Engineer: The target is a bacterial cytotoxin, possibly just one domain of it, and the binder is a nanobody.

Target sequence: MRMARTKLFKKDYKELPKTVQGKFKKKIVLFIGDIKHPSLRVKKMKGNTGVWEASVDMFYRFTFEIHPDHYILRRIGPHDRVLRNP

Starting nanobody: QVQLQESGGGLVQAGGSLRVSCAASGRTSSIDIYAWFRQAPGKEREFLAAMLDEEYTGYGDSVRGRFTISRDYAKNSVDLQLDGLRPEDTAVYYCAAYSWGSTLNRRGSRTYWGQGTQVTVSS

Predicted complex (target, then binder):
Amino acid sequence: MRMARTKLFKKDYKELPKTVQGKFKKKIVLFIGDIKHPSLRVKKMKGNTGVWEASVDMFYRFTFEIHPDHYILRRIGPHDRVLRNP
Amino acid sequence: QVQLQESGGGLVQAGGSLRVSCAASGRTSSIDIYAWFRQAPGKEREFLAAMLDEEYTGYGDSVRGRFTISRDYAKNSVDLQLDGLRPEDTAVYYCAAYSWGSTLNRRGSRTYWGQGTQVTVSS
């Protein structure tokens, strides 16, 4: 599976605290290996088709789409903000 | 483009150790993540380890604590140290490399695979 990022994801990421950026880097190396890894807590978002969320930590999430041959990272940020704008 | 070549496989007795290496050539500055996988006959490919920025590492549950991913600057390779080997670790070990590419052009994202190196663990 390949991975791509949206423009919004890249902007969201740059705005994160450096500590959260580091936590995301740790999660993304697990994500590419096994999307089902328990620490990722991957789940499909309510009220939406085709958008999923995963955990960065207790307060931060990222969203993504699943396609046949790639993932698209959409948004990353505080839980409530990501839920309002996935 | 990037080419990956694994080495270091072989036959080892249970409890032994091996180090497999992944040499990358070509436009390697575009690589964001290196990873190791394995595949035994009749089984799905299994995630072992990944490394981003030579600092951020992650491991599959089945190998956590036994395998270590690292950069070898002398060999200019990304290595996987295999300790405490068991017969069930017998597989072809594959190196993979991931490039994100531009979000404006999803075709820029790439995954590269090596040809694999055989590791056989005898009891």

Where is the site?

Analyst: It spans a helical face of the target, around Lys25, Ile28, Val29 and Ile32, and a strand carrying Met3 and Arg5. Numbering is sequential along each chain, not by an antibody scheme. All structures and outcomes here are computed, not measured.

Engineer: What does S99V/S102N in CDR3 do?

Analyst: It is expected to enhance affinity, and becomes the incumbent, the design on which further replacements are made. Val99 only grazes target Met3, as the serine does. Asn102 brushes target Ala4 and Arg5, where Ser102 has no stable contact. Such faint contacts hardly explain the gain, and neither replacement can take sole credit.

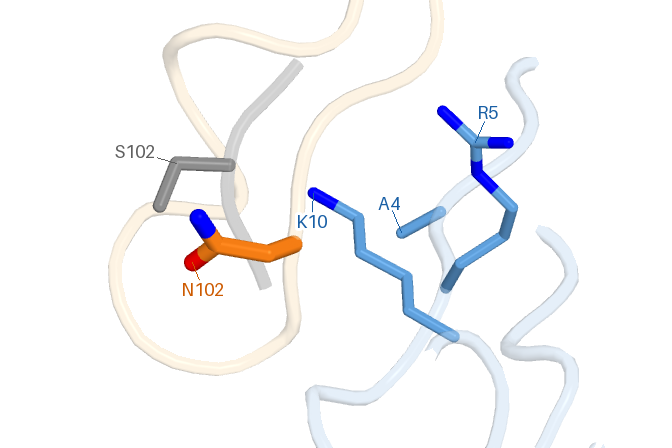
S102N near target Ala4, Arg5 and Lys10, with the old side chain gray, the new one orange and target residues blue. Only one of the repeated predictions is pictured each time, with dashes for its possible hydrogen bonds; a bond that most other predictions lack is treated as absent in the text.

Engineer: And R106W, in the same loop?

Analyst: Predicted affinity is essentially unchanged, so Arg106 stays. Its backbone hydrogen-bonds to target Arg2, and it rests against His70. Tryptophan loses that bond but lies against Arg2, Asp69 and His70, so broader packing may offset the loss.

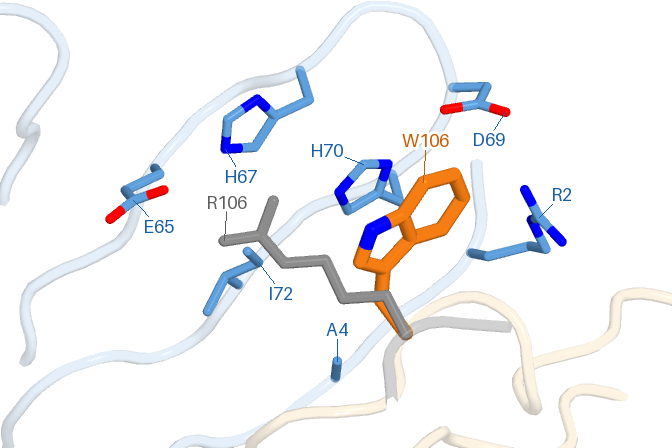
R106W with target residues including Arg2, Asp69 and His70.

Engineer: How does Y56L/R107K fare?

Analyst: This design is predicted to bind far more weakly, with no reliable pose. In the incumbent, Tyr56 of CDR2 covers target Gly22, Lys25 and Lys26, while Arg107 of CDR3 just skims Arg2. Losing the flat ring against those lysines seems the likelier cause, though the effects are not separated.

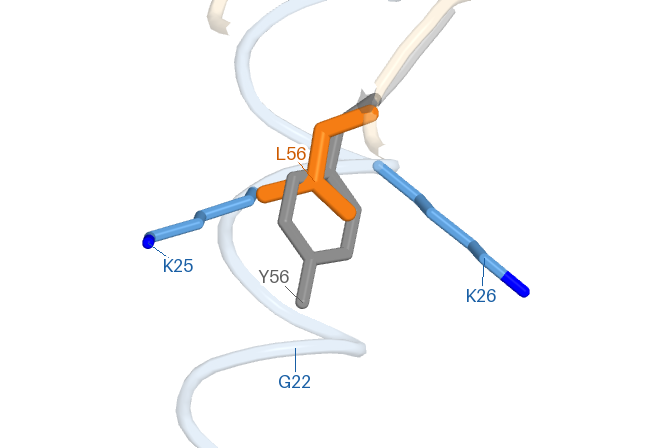
Y56L beside target Gly22, Lys25 and Lys26.

Engineer: What about S109Y in CDR3?

Analyst: It is expected to reduce affinity sharply. Ser109 hydrogen-bonds through its backbone to target Arg2 and also bonds to the backbone of Met3. The tyrosine design finds no convincing placement, perhaps because a bulky ring cannot fit so close to the strand.

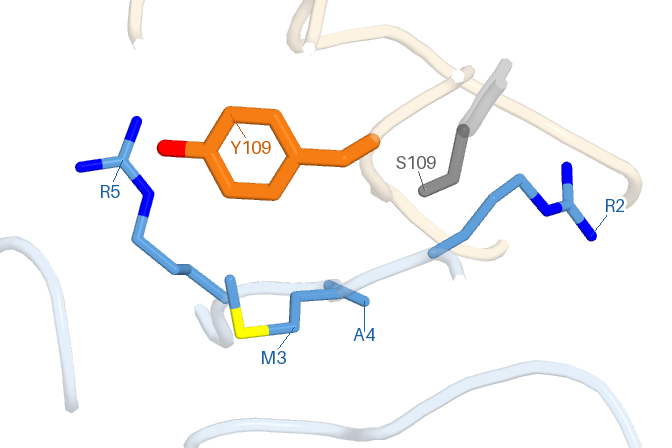
S109Y along target Arg2, Met3, Ala4 and Arg5.

Engineer: What happens with Y56T/G58N in CDR2?

Analyst: The pair is predicted to bind more weakly. Asn58 turns glycine's faint contact with target Val29 and Leu30 into packing and hydrogen-bonds to the Val29 backbone, but Thr56 reaches only Lys26. The pose shifts, breaking binder Asp53's salt bridge to target Lys25 and binder Gly101's backbone bonds to Met3 and Arg5. Those losses apparently outweigh the local gain.

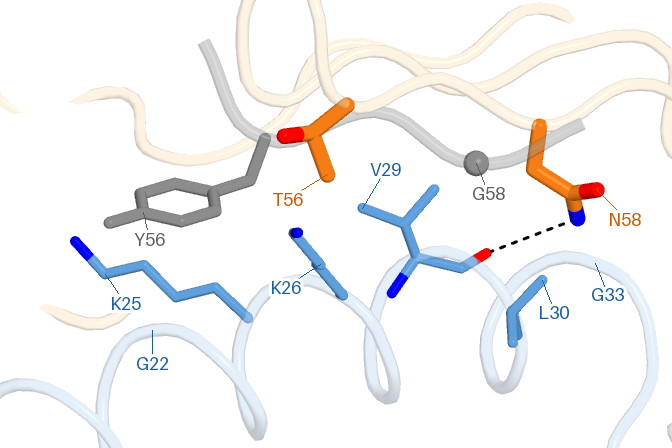
Y56T/G58N with target Gly22, Lys25, Lys26, Val29 and Leu30.

Engineer: And R107P?

Analyst: That replacement is expected to reduce affinity. Arginine's glancing contact with target Arg2 gives way to equally light ones with Ala4 and His70, which explains little. Proline may restrict the backbone shape that CDR3 needs.

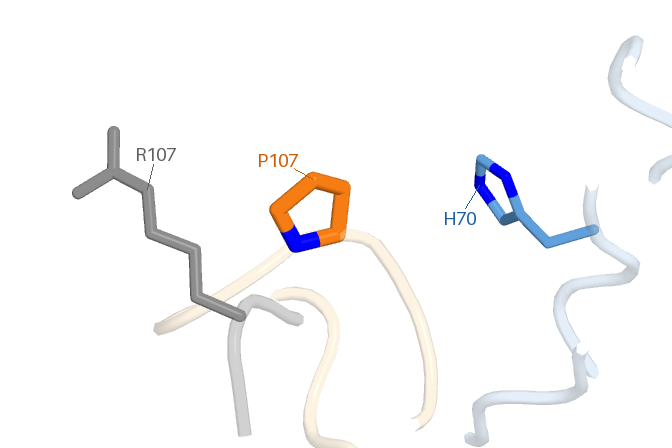
R107P near target His70.

Engineer: What does W100Q do in CDR3?

Analyst: The design is predicted to bind much more weakly. Trp100 sits against target Met3, Arg5, Ile28 and Leu73, a largely hydrophobic patch. Glutamine yields no dependable pose, probably because a flexible polar amide is a poor substitute for an aromatic surface there.

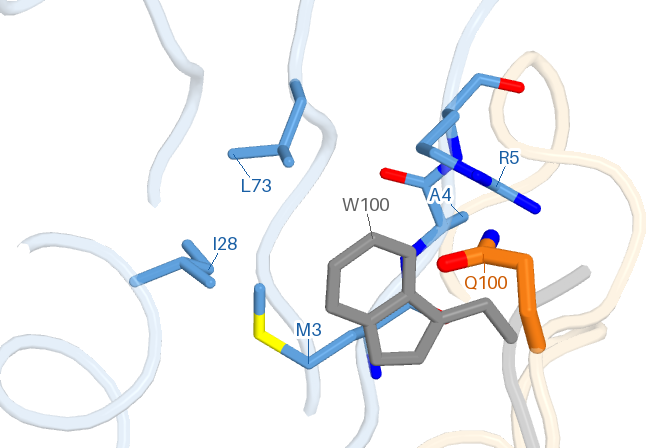
W100Q among target Met3, Arg5, Ile28 and Leu73.

Engineer: How about Y98F/T111Y, both in CDR3?

Analyst: Together they are expected to reduce affinity. Phe98 keeps target Ile32 and adds Met3, while Tyr111 trades threonine's hydrogen bond to the Met1 backbone for packing against Ile32. Binder Thr103 and Ser109 gain contacts with the target strand, but binder Gly101 loses its backbone bonds to it. That pairing may matter more than the added packing.

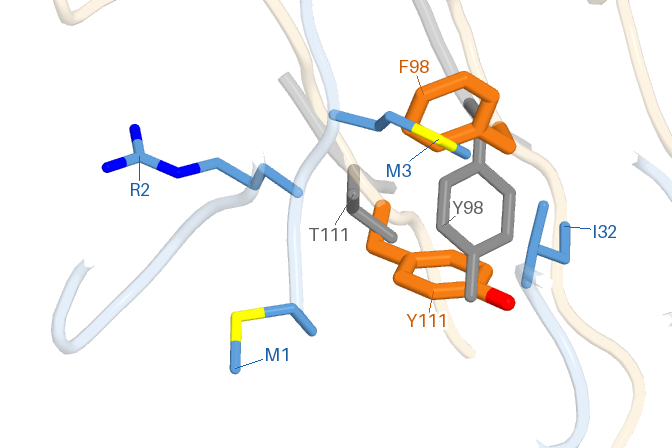
Y98F/T111Y with target Met1, Arg2, Met3 and Ile32.

Engineer: And Y98S/R107A?

Analyst: It is predicted to bind far more weakly, and its placement is uncertain. Serine removes the ring that meets target Ile32, and alanine removes a side chain that only grazes Arg2. The ring is the more obvious loss, but either replacement could contribute.

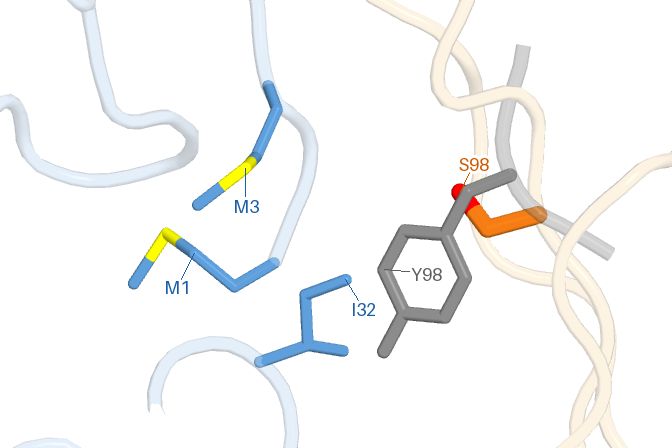
Y98S near target Met1, Met3 and Ile32.

Engineer: What about G58I alone?

Analyst: This is expected to reduce affinity greatly, leaving no credible pose. Gly58 lies just within reach of target Val29 and Leu30. Although those neighbors are hydrophobic, a side chain branched next to the backbone may crowd them. Asparagine does fit here, but in a shifted design with a smaller residue at 56.

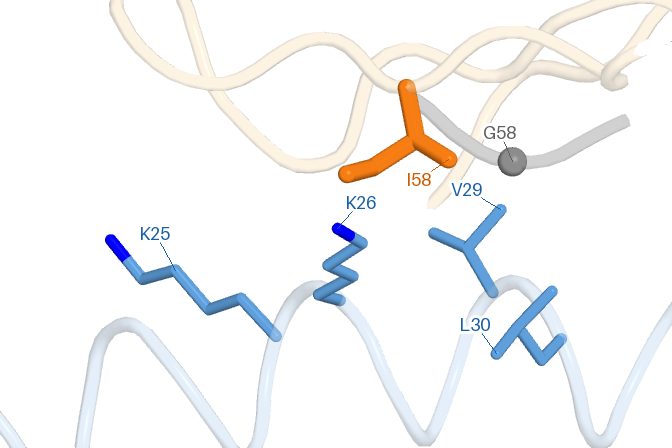
G58I facing target Lys25, Lys26, Val29 and Leu30.

Engineer: And the CDR2 combination D53M/G58I?

Analyst: It too is predicted to bind far more weakly than the incumbent, again without a settled pose. Methionine cannot form Asp53's salt bridge to target Lys25, but G58I alone does comparable damage, so the cost of D53M is unknown.

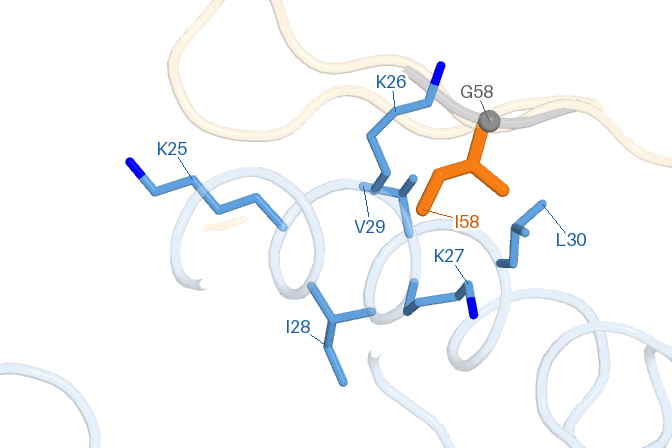
G58I beside the target stretch from Lys25 to Leu30.

Engineer: What comes of T111D?

Analyst: It is expected to enhance affinity and joins the incumbent. The hydrogen bond to target Met1's backbone goes, and Asp111 lies against Arg2 instead. A negative charge plausibly suits that arginine, although no salt bridge appears. Elsewhere, framework Phe37 gains contact with target Gly33, and binder Trp100 loses Leu73.

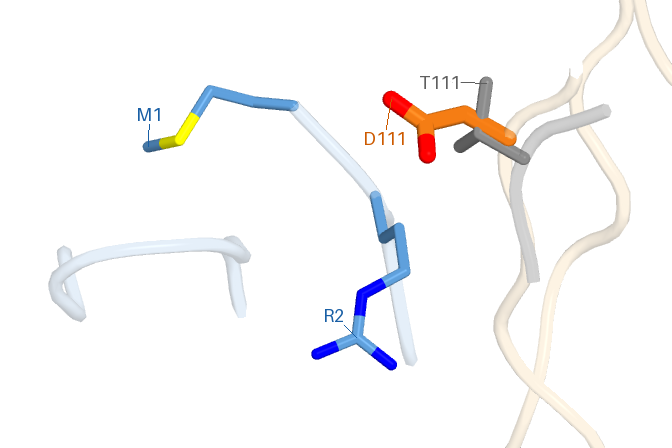
T111D next to target Met1 and Arg2.

Engineer: How does W100F compare with that?

Analyst: The design is predicted to bind much more tightly and becomes the incumbent. Phe100 retains target Met3, Phe24 and Ile28, adds Tyr13 and Leu73, and replaces packing against Arg5 with a hydrogen bond from its backbone. The smaller ring may seat better while keeping the hydrophobic character that glutamine lacks.

The pose also shifts. The salt bridge to target Lys25 passes from binder Asp53 to Asp32, and binder Ile33 reaches Ile28. Binder Phe37 stops packing against target Gly33, and binder Ala50 against Val29.

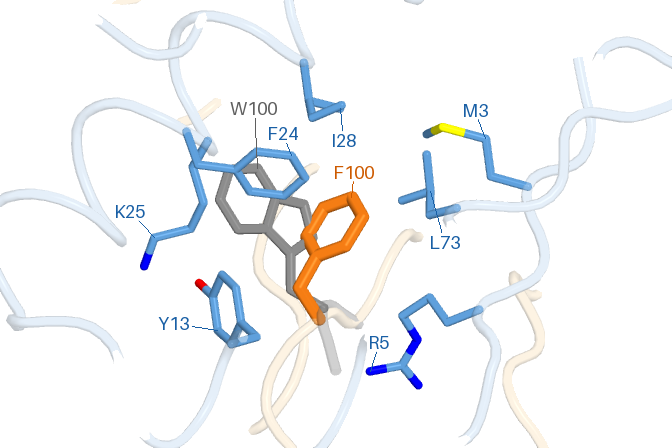
W100F among target Met3, Arg5, Tyr13, Phe24, Ile28 and Leu73.

Engineer: What about Y56W?

Analyst: That is expected to reduce affinity severely. Tyr56 now lies against target Lys26 and Val29 and hydrogen-bonds to the Lys26 backbone. Tryptophan gives no trustworthy pose, suggesting that tyrosine's size or hydroxyl matters beyond its being aromatic.

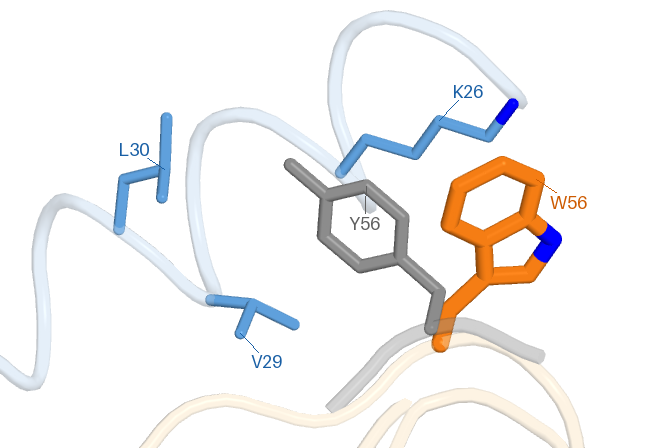
Y56W by target Lys26, Val29 and Leu30.

Engineer: And A50I in CDR2?

Analyst: This design is predicted to bind much more weakly. Ala50 only brushes target Val29, and with isoleucine no clear complex emerges. Light contact need not mean spare room: the larger group may collide with the helix or with neighboring binder residues.

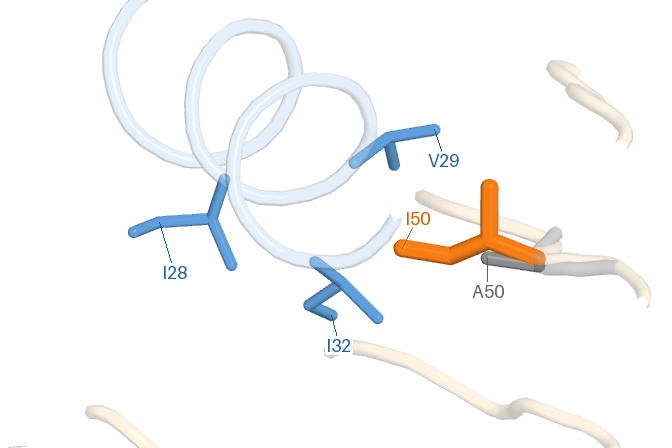
A50I opposite target Ile28, Val29 and Ile32.

Engineer: What does I33V in CDR1 do?

Analyst: It is expected to reduce affinity. Binder Ile33 spans target Ile28, Val29 and Ile32, whereas valine keeps only Val29. It seems too short to cover this hydrophobic face.

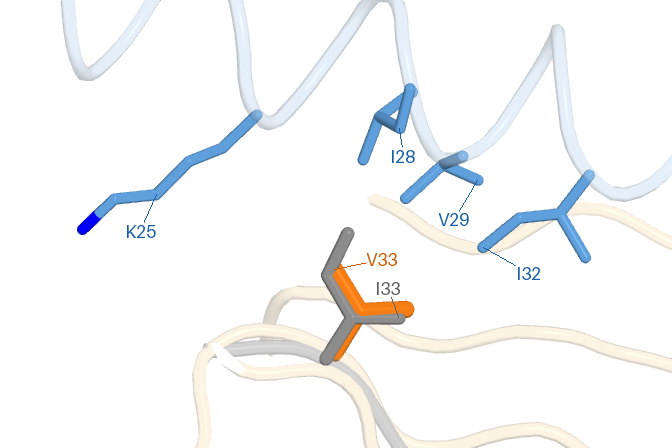
I33V with target Lys25, Ile28, Val29 and Ile32.

Engineer: And L104D/R106L in CDR3?

Analyst: The pair is predicted to bind more tightly and is carried forward. Leu104 has no stable contact in the incumbent, while Asp104 lightly meets target Lys7. Arg106 by now only skims target Lys10, whereas Leu106 rests on His70 and regains the backbone bond to Arg2. A more negative loop may suit this basic surface, though neither replacement is isolated.

The pose moves as well. Binder Phe37 and Ala50 recover their packing, framework Phe47 exchanges target Ile32 for Asp34, and binder Asp32 loses its salt bridge.

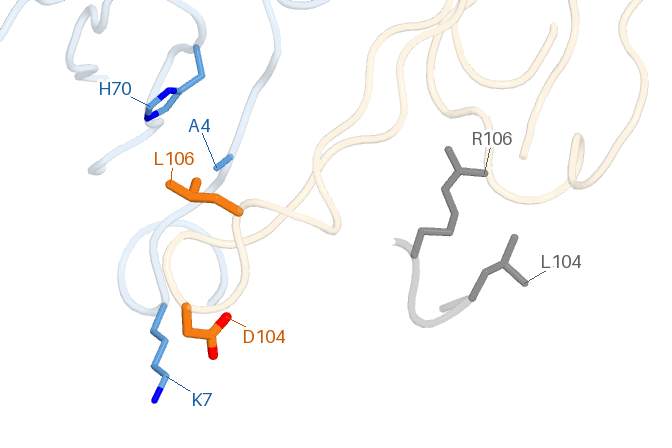
L104D/R106L near target Ala4, Lys7 and His70.

Engineer: Which design is best overall?

Analyst: The one carrying S99V/W100F/S102N/L104D/R106L/T111D. It is predicted to bind far more tightly than the starting nanobody, with a confidently modelled interface.

Final sequence: QVQLQESGGGLVQAGGSLRVSCAASGRTSSIDIYAWFRQAPGKEREFLAAMLDEEYTGYGDSVRGRFTISRDYAKNSVDLQLDGLRPEDTAVYYCAAYVFGNTDNLRGSRDYWGQGTQVTVSS

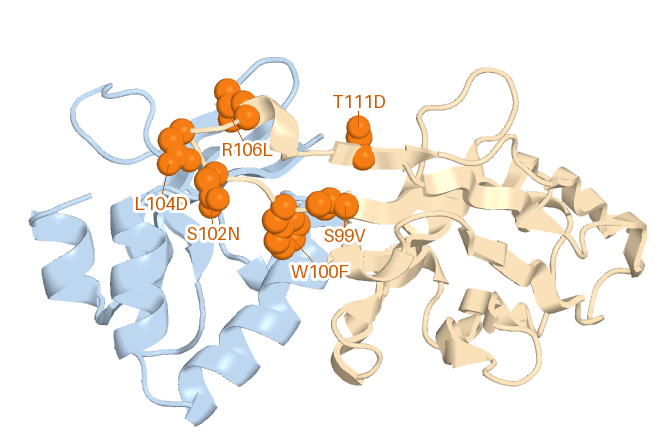
The final complex, with the target pale blue, the binder pale orange and side chains that differ from the start as orange spheres.

Engineer: So what does this target want from a binder?

Analyst: The predictions favor a compact aromatic at binder position 100, against target Met3 and Ile28, with phenylalanine ahead of tryptophan. Along the helix they favor binder Ile33 for hydrophobic reach, Tyr56 against the lysines and Tyr98 against target Ile32, plus an aspartate near target Lys25, supplied in the final design by Asp53.

Along the strand, they favor hydrogen bonds involving the backbone, from binder Gly101, Thr103, Leu106 and Ser109 to target Arg2, Met3 and Arg5. Binder Asp111 suits target Arg2. Val99 with Asn102, which ends up hydrogen-bonded to target Lys10, and Asp104 with Leu106 are supported only as pairs.

The predictions argue against isoleucine at binder positions 50 and 58, tyrosine at 109, tryptophan at 56, glutamine at 100, proline at 107 and valine at 33. They also suggest avoiding extra packing that costs the backbone pairing with the target strand.